Mutating a nanobody against a bacterial acyltransferase

The target is a bacterial acyltransferase, or possibly one domain of it, with this sequence: MILTGYHEYDGIYGEDRLKSTPSAPVVIKDGVWIASRAVILPGITIGKNSVVGAGSVVTNDVPDNTLVAGNPAKQLRKI

The starting nanobody, numbered sequentially along its chain rather than by an antibody scheme, is: QVQLVESGGGLVQSGDSLRLSCTASGRITDNYMLGWYRQAPGKRRELVADILNPTKITYADSVKGRFTISRDNTKDTVYLQMNSLKPEDTAVYYCNALDLERVEEYWGKGTQVTVSS

This is the structural model for those sequences.
């Protein structure tokens, strides 16, 4: 799952609750492998050749050639 | 808990080939990064090769073109085909498995590979 948008709630009725819908792109560079059920938050860049483990929640940018896993995802090793 | 058992090591001549196998006691899924490391006397353990899937394979520069890593999840096994062996390949070879979902790492006890000139 890759989340490029999110909702802000700033009103007291449904229409006002969605006045602002900021988005921040997710950038996935060449050679990246993302396992099943991984969640990538808005605005995250995943560097080239990197690997995201299953069920991970990526809350920070991932450098190139880096294996991350967990919730929140942590850098486990360079690859 | 996963236990890894290496086999296929031994004494060979320079230029020979060996095939290492590592079998896991538990199920190895697509979420495991499997690898081979080696440690020669007086040196640090170094990555030889790792594999997540056929499109995500890494080799140490010193073994590229000579060694091939592969995996068979139906047999819970990772392989290292070592061709054109050299004396500098002499080391204890260790199997490694990293569960990318549980964030758990497992090591085998190692198998000795000795390449005589």
């Amino acid at each position: 799952m890759i989340l490029t948008g999110y909702h802000e709630y700033d009103g007291i009725y449904g229409e006002d609750r969605l006045k602002s819908t900021p988005s921040a792109p997710v950038v996935i560079k060449d050679g990246v492998w993302i396992a099943s059920r991984a969640v990538i938050l808005p605005g995250i860049t995943i560097g080239k050749n990197s690997v995201v483990g299953a069920g991970s929640v990526v809350t920070n940018d991932v450098p190139d050639n880096t294996l991350v896993a967990g919730n929140p995802a942590k850098q486990l090793r360079k690859i | 808990q996963v236990q890894l058992v290496e086999s296929g090591g031994g004494l060979v001549q320079s230029g020979d080939s060996l095939r290492l196998s590592c079998t896991a006691s538990g199920r190895i899924t697509d979420n495991y990064m499997l690898g081979w490391y080696r440690q020669a006397p007086g040196k640090r353990r170094e990555l030889v090769a790792d594999i997540l899937n056929p499109t995500k394979i890494t080799y140490a520069d010193s073994v590229k073109g000579r060694f091939t890593i592969s995996r068979d999840n139906t047999k819970d096994t990772v392989y290292l085909q070592m061709n054109s062996l050299k004396p500098e390949d002499t080391a204890v070879y260790y199997c490694n498995a990293l569960d990318l979902e549980r964030v758990e790492e497992y090591w085998g006890k190692g198998t000795q590979v000795t390449v005589s000139s």

Every structure here is a prediction, and every effect on binding is computed from those structures, not measured.

The first mutant is L52V+L98M+L100S. In the starting binder, L52 in CDR2 rests against target W33 and V51, while in CDR3, L98 lies against target R77 and L100 against target L67. The combination is a predicted loss for binding. It yields no reliable pose, so there are no new contacts to read. Disturbing these nonpolar contacts together may cost too much, but no single mutation can be blamed. The starting design remains the baseline.

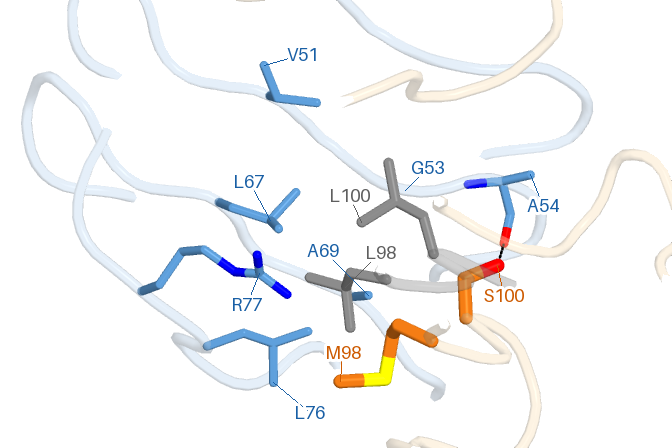
L100S and L98M are shown near target L67, L76 and R77, with old side chains in gray, new ones in orange and target residues in blue. Each close-up shows one of several predicted models, with close polar atoms joined by dashes; the text follows the consensus of the predictions, so the two can differ.

Next comes D50L, at a CDR2 aspartate that only grazes target I79. This mutation is expected to lower affinity for the target, and it is dropped. The binder cannot be placed with confidence. Leucine looks like a natural partner for isoleucine, but its greater bulk may not fit here.

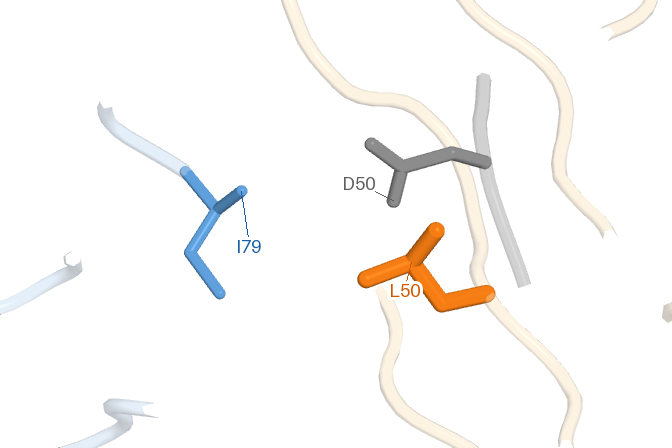
D50L is shown beside target I79.

T58Q alters a CDR2 threonine that has no consistent contact with the target. The predicted outcome is a more stable complex. Glutamine now lies against target I79, probably because its longer side chain spans a gap that threonine cannot. T58Q enters the baseline.

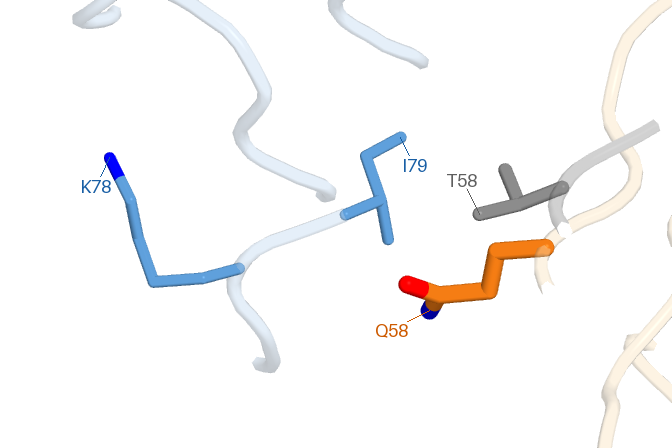
T58Q is shown with target K78 and I79.

In CDR1, N31D replaces an asparagine that sits against target A54. As a result, affinity is gained in the model, and the mutation is kept. The aspartate only brushes target A35 and A54, so direct contacts do not explain the gain. The side chains are similar in shape, which suggests an effect of the added charge or of loop conformation.

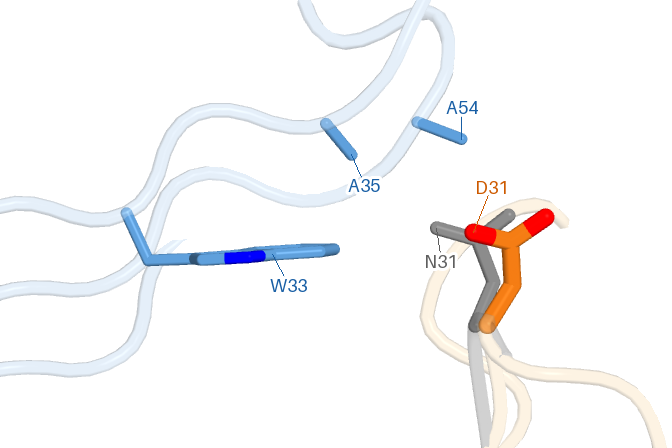
N31D is shown with target W33, A35 and A54.

N53T+Q58T+L100A spans CDR2 and CDR3. In the baseline, binder N53 skims target W33, Q58 leans on target I79, and L100 on target L67. When modeled, the combination appears to impair binding, and the baseline stands. T53 meets target W33 and V51, A100 meets target G53, and T58 scarcely reaches target I79. Binder D50 gains a salt bridge to target R77, but binder N96 and L98 lose their contacts with that arginine. Binder L52 exchanges target W33 for I79, while binder P54 picks up W33. The new contacts apparently fail to repay the old ones. Undoing T58Q may contribute, though it is not isolated here.

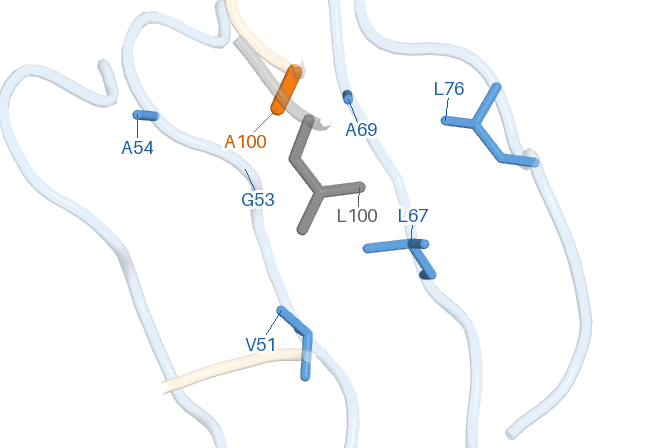
L100A is shown among target V51, G53, A54 and L67.

In D50I+N53S+L98V, the binder's D50 is at this stage in faint contact with target R77, N53 grazes target W33, and L98 lies against target R77. The set is a large predicted loss for binding and is discarded. No dependable pose emerges. Isoleucine at 50 may meet the same difficulty as leucine, but either accompanying mutation could also be responsible.

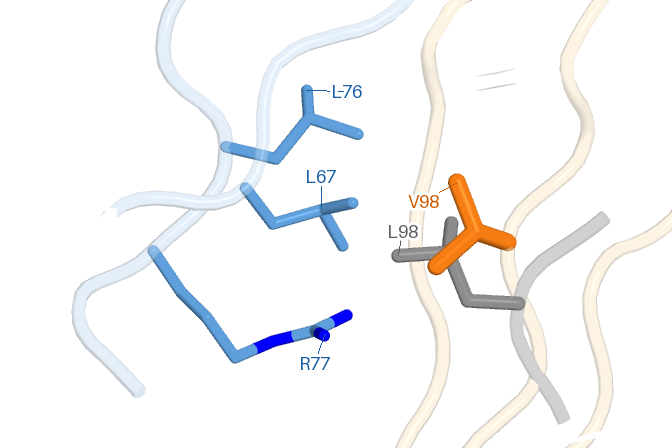
L98V is shown with target L67, L76 and R77.

L52K+L100T+E105D changes the binder's L52, which covers target W33 and V51, its L100, which touches target L67, and its CDR3 residue E105, which forms a salt bridge with target R77. Together these mutations are expected to raise affinity for the target, and all three join the baseline.

The pose shifts. K52 lies along target G31 and W33 and hydrogen-bonds to the backbone of target G31 and N49, taking over bonds that binder K56 made before. Lysine plausibly suits this site because its carbon chain can pack while its amine donates to backbone carbonyls. T100 rests on target W33 and makes a backbone-to-backbone hydrogen bond with target A54, and D105 keeps the salt bridge. Binder M33, itself unchanged, moves from target L67 onto W33, V51 and I79. The credit belongs to the combination and the rearrangement it brings.

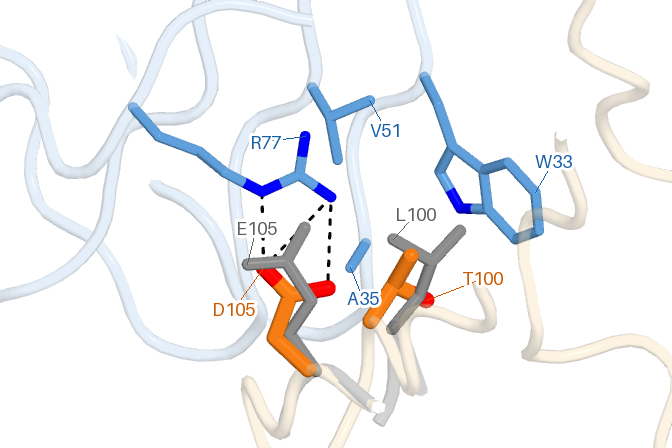
L100T and E105D are shown with target W33, A35, V51 and R77, with the old binder superposed on the new pose.

Q58H replaces a glutamine that, in the shifted pose, both touches and hydrogen-bonds to target N49. The computed outcome is a less stable complex, so Q58 stays. Histidine makes the same kinds of contact with N49, leaving the loss unexplained. Perhaps a rigid ring meets this partner less comfortably than a flexible amide does.

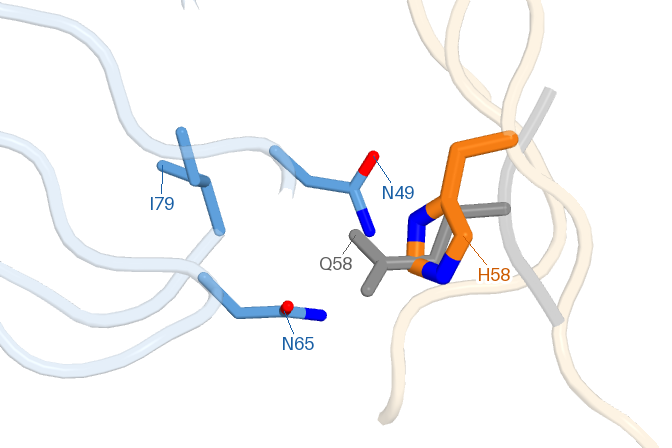
Q58H is shown with target N49, N65 and I79.

Y32K+D50Y+D105N involves all three CDRs. Binder Y32 and D50 make only glancing contact, with target W33 and I79 respectively, whereas D105 pairs with target R77. With these mutations, much of the predicted affinity is lost, and the baseline is retained. There is no trustworthy pose. Asparagine cannot supply the charge for a salt bridge and tyrosine adds bulk at 50, but these possible costs cannot be separated from that of Y32K.

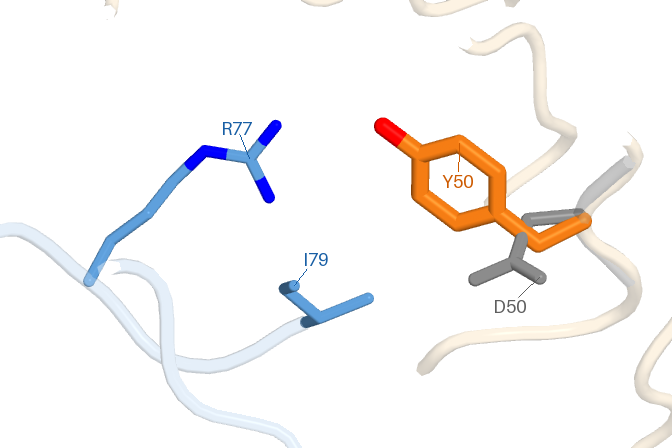
D50Y is shown near target R77 and I79, with the mutant superposed on the baseline pose.

L98W enlarges the CDR3 leucine that now sits against target L67. In the model it appears to impair binding severely, and it is rejected. Tryptophan reaches target V51 and G53 as well as L67. However, binder Y37 loses target I79, and binder K52, though it gains contact with target V51, loses its hydrogen bond to target G31. The ring seems to act as a wedge, adding local contact while displacing the rest of the interface.

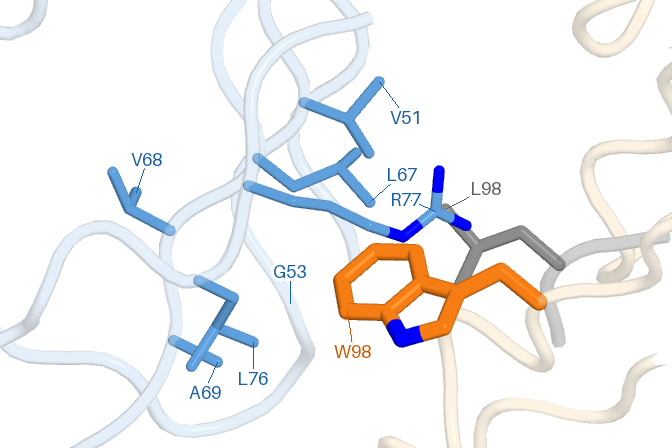
L98W is shown among target V51, G53, L67 and A69.

D50G removes the binder side chain that lightly touches target I79. It is predicted to be roughly binding-neutral, and the baseline keeps D50. Glycine has no lasting target contact, and binder M33 slips off target V51. The aspartate's charge therefore seems dispensable in this pose, which makes added bulk a likelier reason for the earlier D50L result.

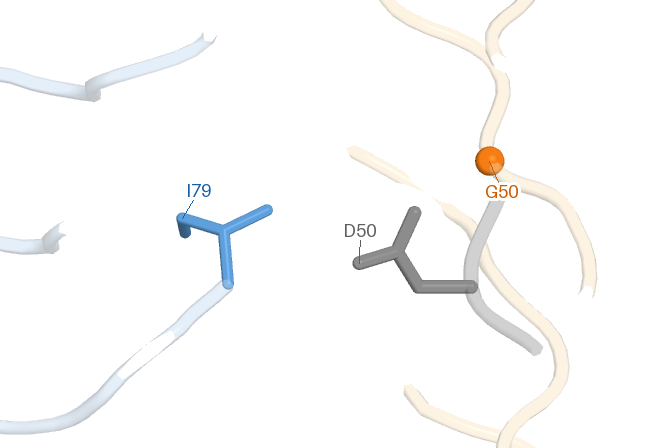
D50G is shown beside target I79.

M33I alters the CDR1 methionine that spans target W33, V51 and I79. This mutation is expected to lower affinity sharply and is not kept. Isoleucine holds on to W33 and V51 but misses I79. The binder's framework residues Y37 and L47 also lose I79, and its K52 loses the bond to target G31. Being hydrophobic is apparently not enough, and methionine's unbranched reach probably helps seat this whole region.

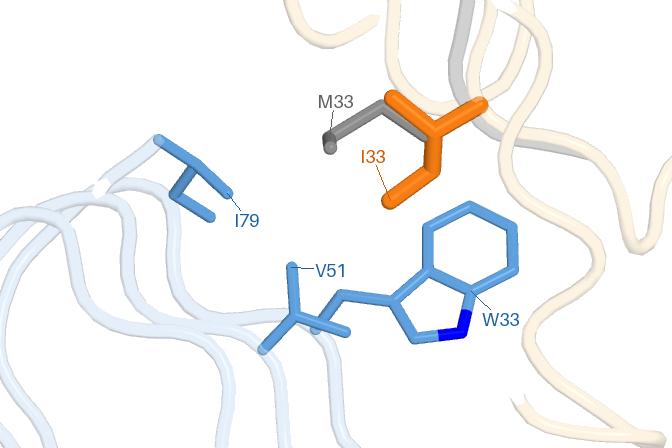
M33I is shown with target W33, V51 and I79.

K52L+Q58T+T100L restores the starting residues at these binder positions. In the baseline, K52 bonds to the backbone of target G31 and N49, Q58 bonds to target N49, and T100 engages target W33 and A54. The predicted outcome is a strongly destabilized complex, so the baseline holds. No convincing pose is found. The result supports these residues as a group, presumably for the hydrogen bonds they help establish, without ranking them.

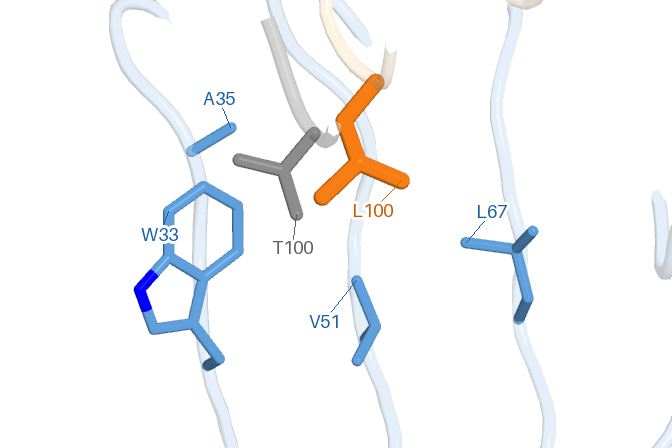
T100L is shown with target W33, A35, V51 and L67.

V103L lengthens a CDR3 valine that lies against target G53 and A69. As a result, a great deal of modeled affinity is lost, and valine stays. Leucine touches the same residues, so the contacts offer no explanation. Glycine and alanine present a shallow surface close to the backbone, where a longer side chain may hold the loop too far out.

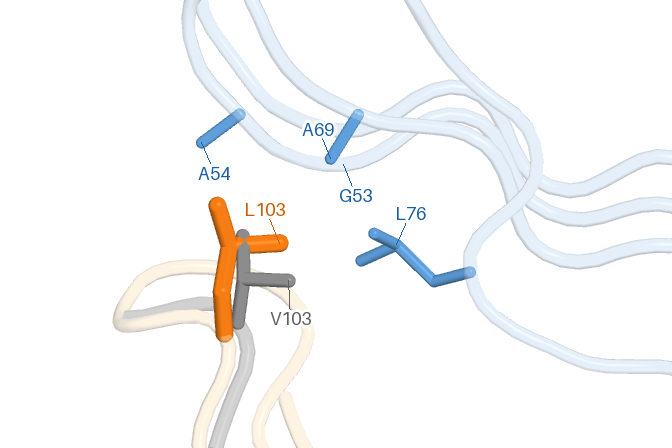
V103L is shown with target G53, A54, A69 and L76.

T100Y replaces the binder threonine that rests on target W33 and pairs its backbone with target A54. The modeled mutation appears to impair binding greatly and is set aside. The mutant has no confidently placed complex. Although tyrosine might in principle stack on tryptophan, its ring probably prevents the close approach that a bond between backbones requires.

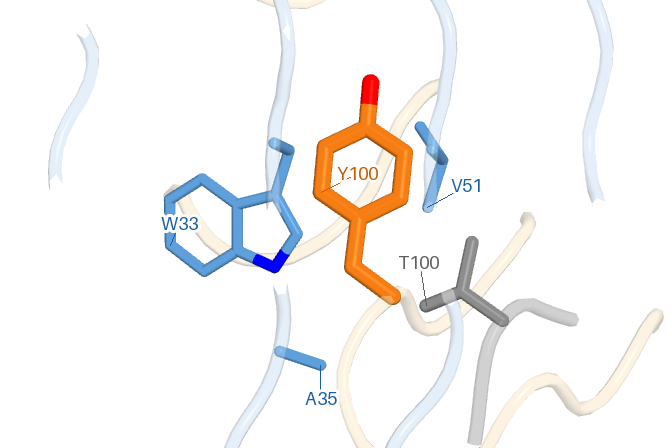
T100Y is shown with target W33, A35 and V51.

In D31K+D50P+N96D, binder D31 grazes target W33, D50 grazes target I79, and N96 in CDR3 hydrogen-bonds to target R77. The combination is a large computed loss for binding and is not adopted. Its pose is unresolved. An aspartate near arginine sounds favorable, but any benefit cannot be judged alongside a charge reversal at 31 and a proline that may distort the strand at 50.

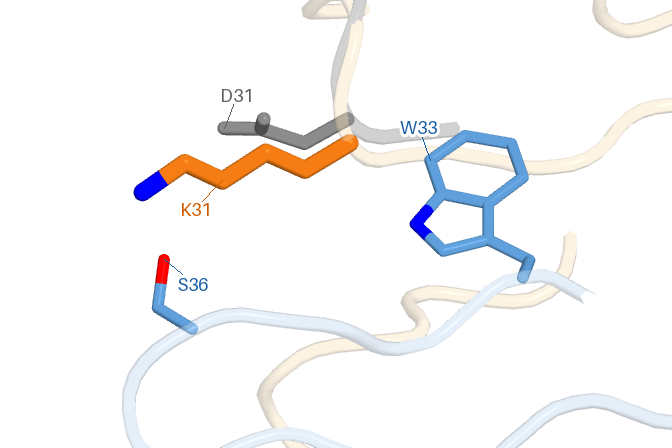
D31K is shown near target W33 and S36, with the mutant superposed on the baseline pose.

L98Y again replaces the binder leucine that contacts target L67. It is expected to lower affinity for the target substantially, and L98 remains. Tyrosine keeps L67, but the changes seen with tryptophan recur: binder Y37 leaves target I79, and binder K52 gains target V51 while losing its bond to target G31. Binder V103 also loses target A69. The shared pattern suggests that aromatic rings are too large for this site.

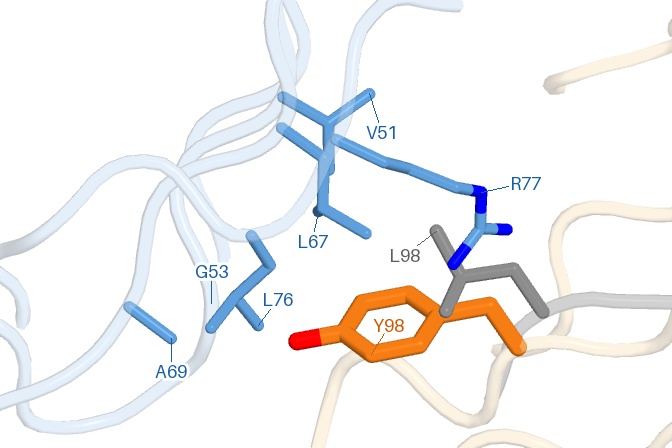
L98Y is shown among target V51, G53, L67 and A69.

D31G removes a CDR1 side chain that only skims target W33. The predicted outcome is a destabilized complex, so D31 is retained. Glycine touches W33 just as faintly, and contacts again give no answer. Aspartate outperforms both asparagine and glycine here, consistent with an indirect role for its charge or its influence on the loop.

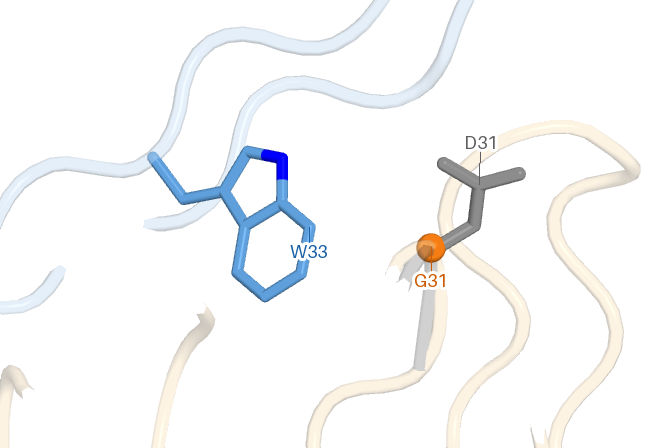
D31G is shown beside target W33.

K52Y+N96Y+D105W puts aromatic rings at polar positions of the binder. K52 bonds to the backbone of target G31 and N49, while N96 and D105 hold target R77 by a hydrogen bond and a salt bridge. With these mutations, predicted affinity falls steeply, and the baseline is unchanged. No credible pose results. Replacing polar anchors and adding bulk are both likely costs, though their shares are unknown.

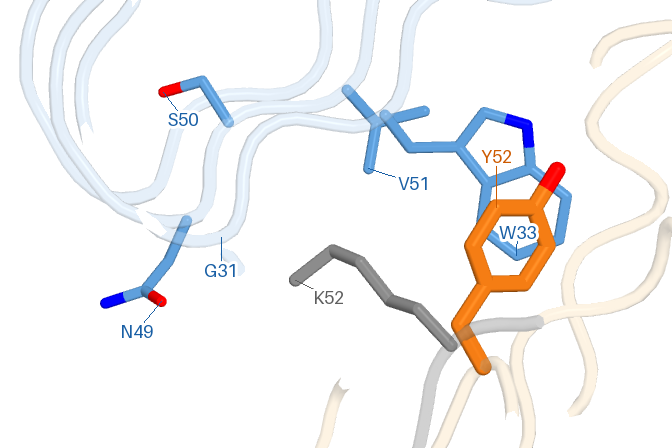
K52Y is shown with target G31, W33, N49 and V51, with the mutant superposed on the baseline pose.

The best design overall carries N31D+L52K+T58Q+L100T+E105D. It is predicted to bind far better than the starting nanobody, with moderate confidence in the modeled interface. Its sequence is: QVQLVESGGGLVQSGDSLRLSCTASGRITDDYMLGWYRQAPGKRRELVADIKNPTKIQYADSVKGRFTISRDNTKDTVYLQMNSLKPEDTAVYYCNALDTERVEDYWGKGTQVTVSS

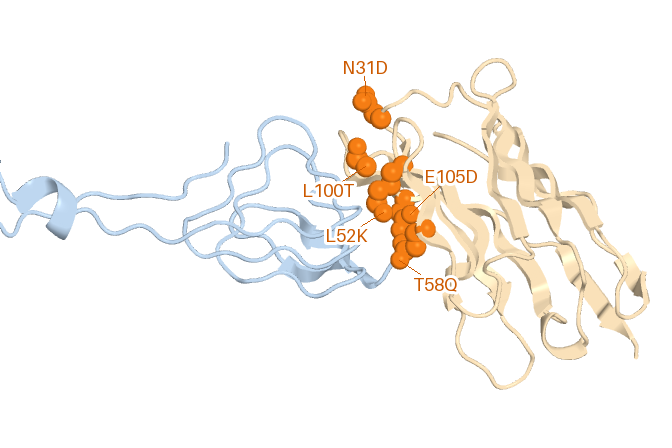
The final complex is shown with the target in pale blue, the binder in pale orange and the side chains that differ from the start as orange spheres.

For this target, the predictions favor closely fitted nonpolar side chains surrounded by polar anchors. The binder's flexible M33 spans target W33, V51 and I79, with framework Y37 and L47 also against I79. Medium-sized L98 suits target L67, short V103 suits target G53 and A69, and compact T100 lies on target W33 while its backbone pairs with target A54.

Among the polar positions, the models favor lysine at binder 52 for the backbone of target G31 and N49, glutamine at 58 for target N49, and aspartate at 31 despite its slight contact. Target R77 is held by binder Y37, N96, D105 and W107. Binder K56 pairs with target D30, and binder E101 bonds to target S36. The evidence for K52 and D105 comes only from combined mutations, and several of these other contacts are never tested.

The predictions argue against aromatic rings at binder 98 and 100, leucine at 103, isoleucine at 33, histidine at 58, glycine at 31 and bulky hydrophobic residues at 50. Above all, they favor side chains that fit the space available, since an added contact can come at the expense of others across the interface.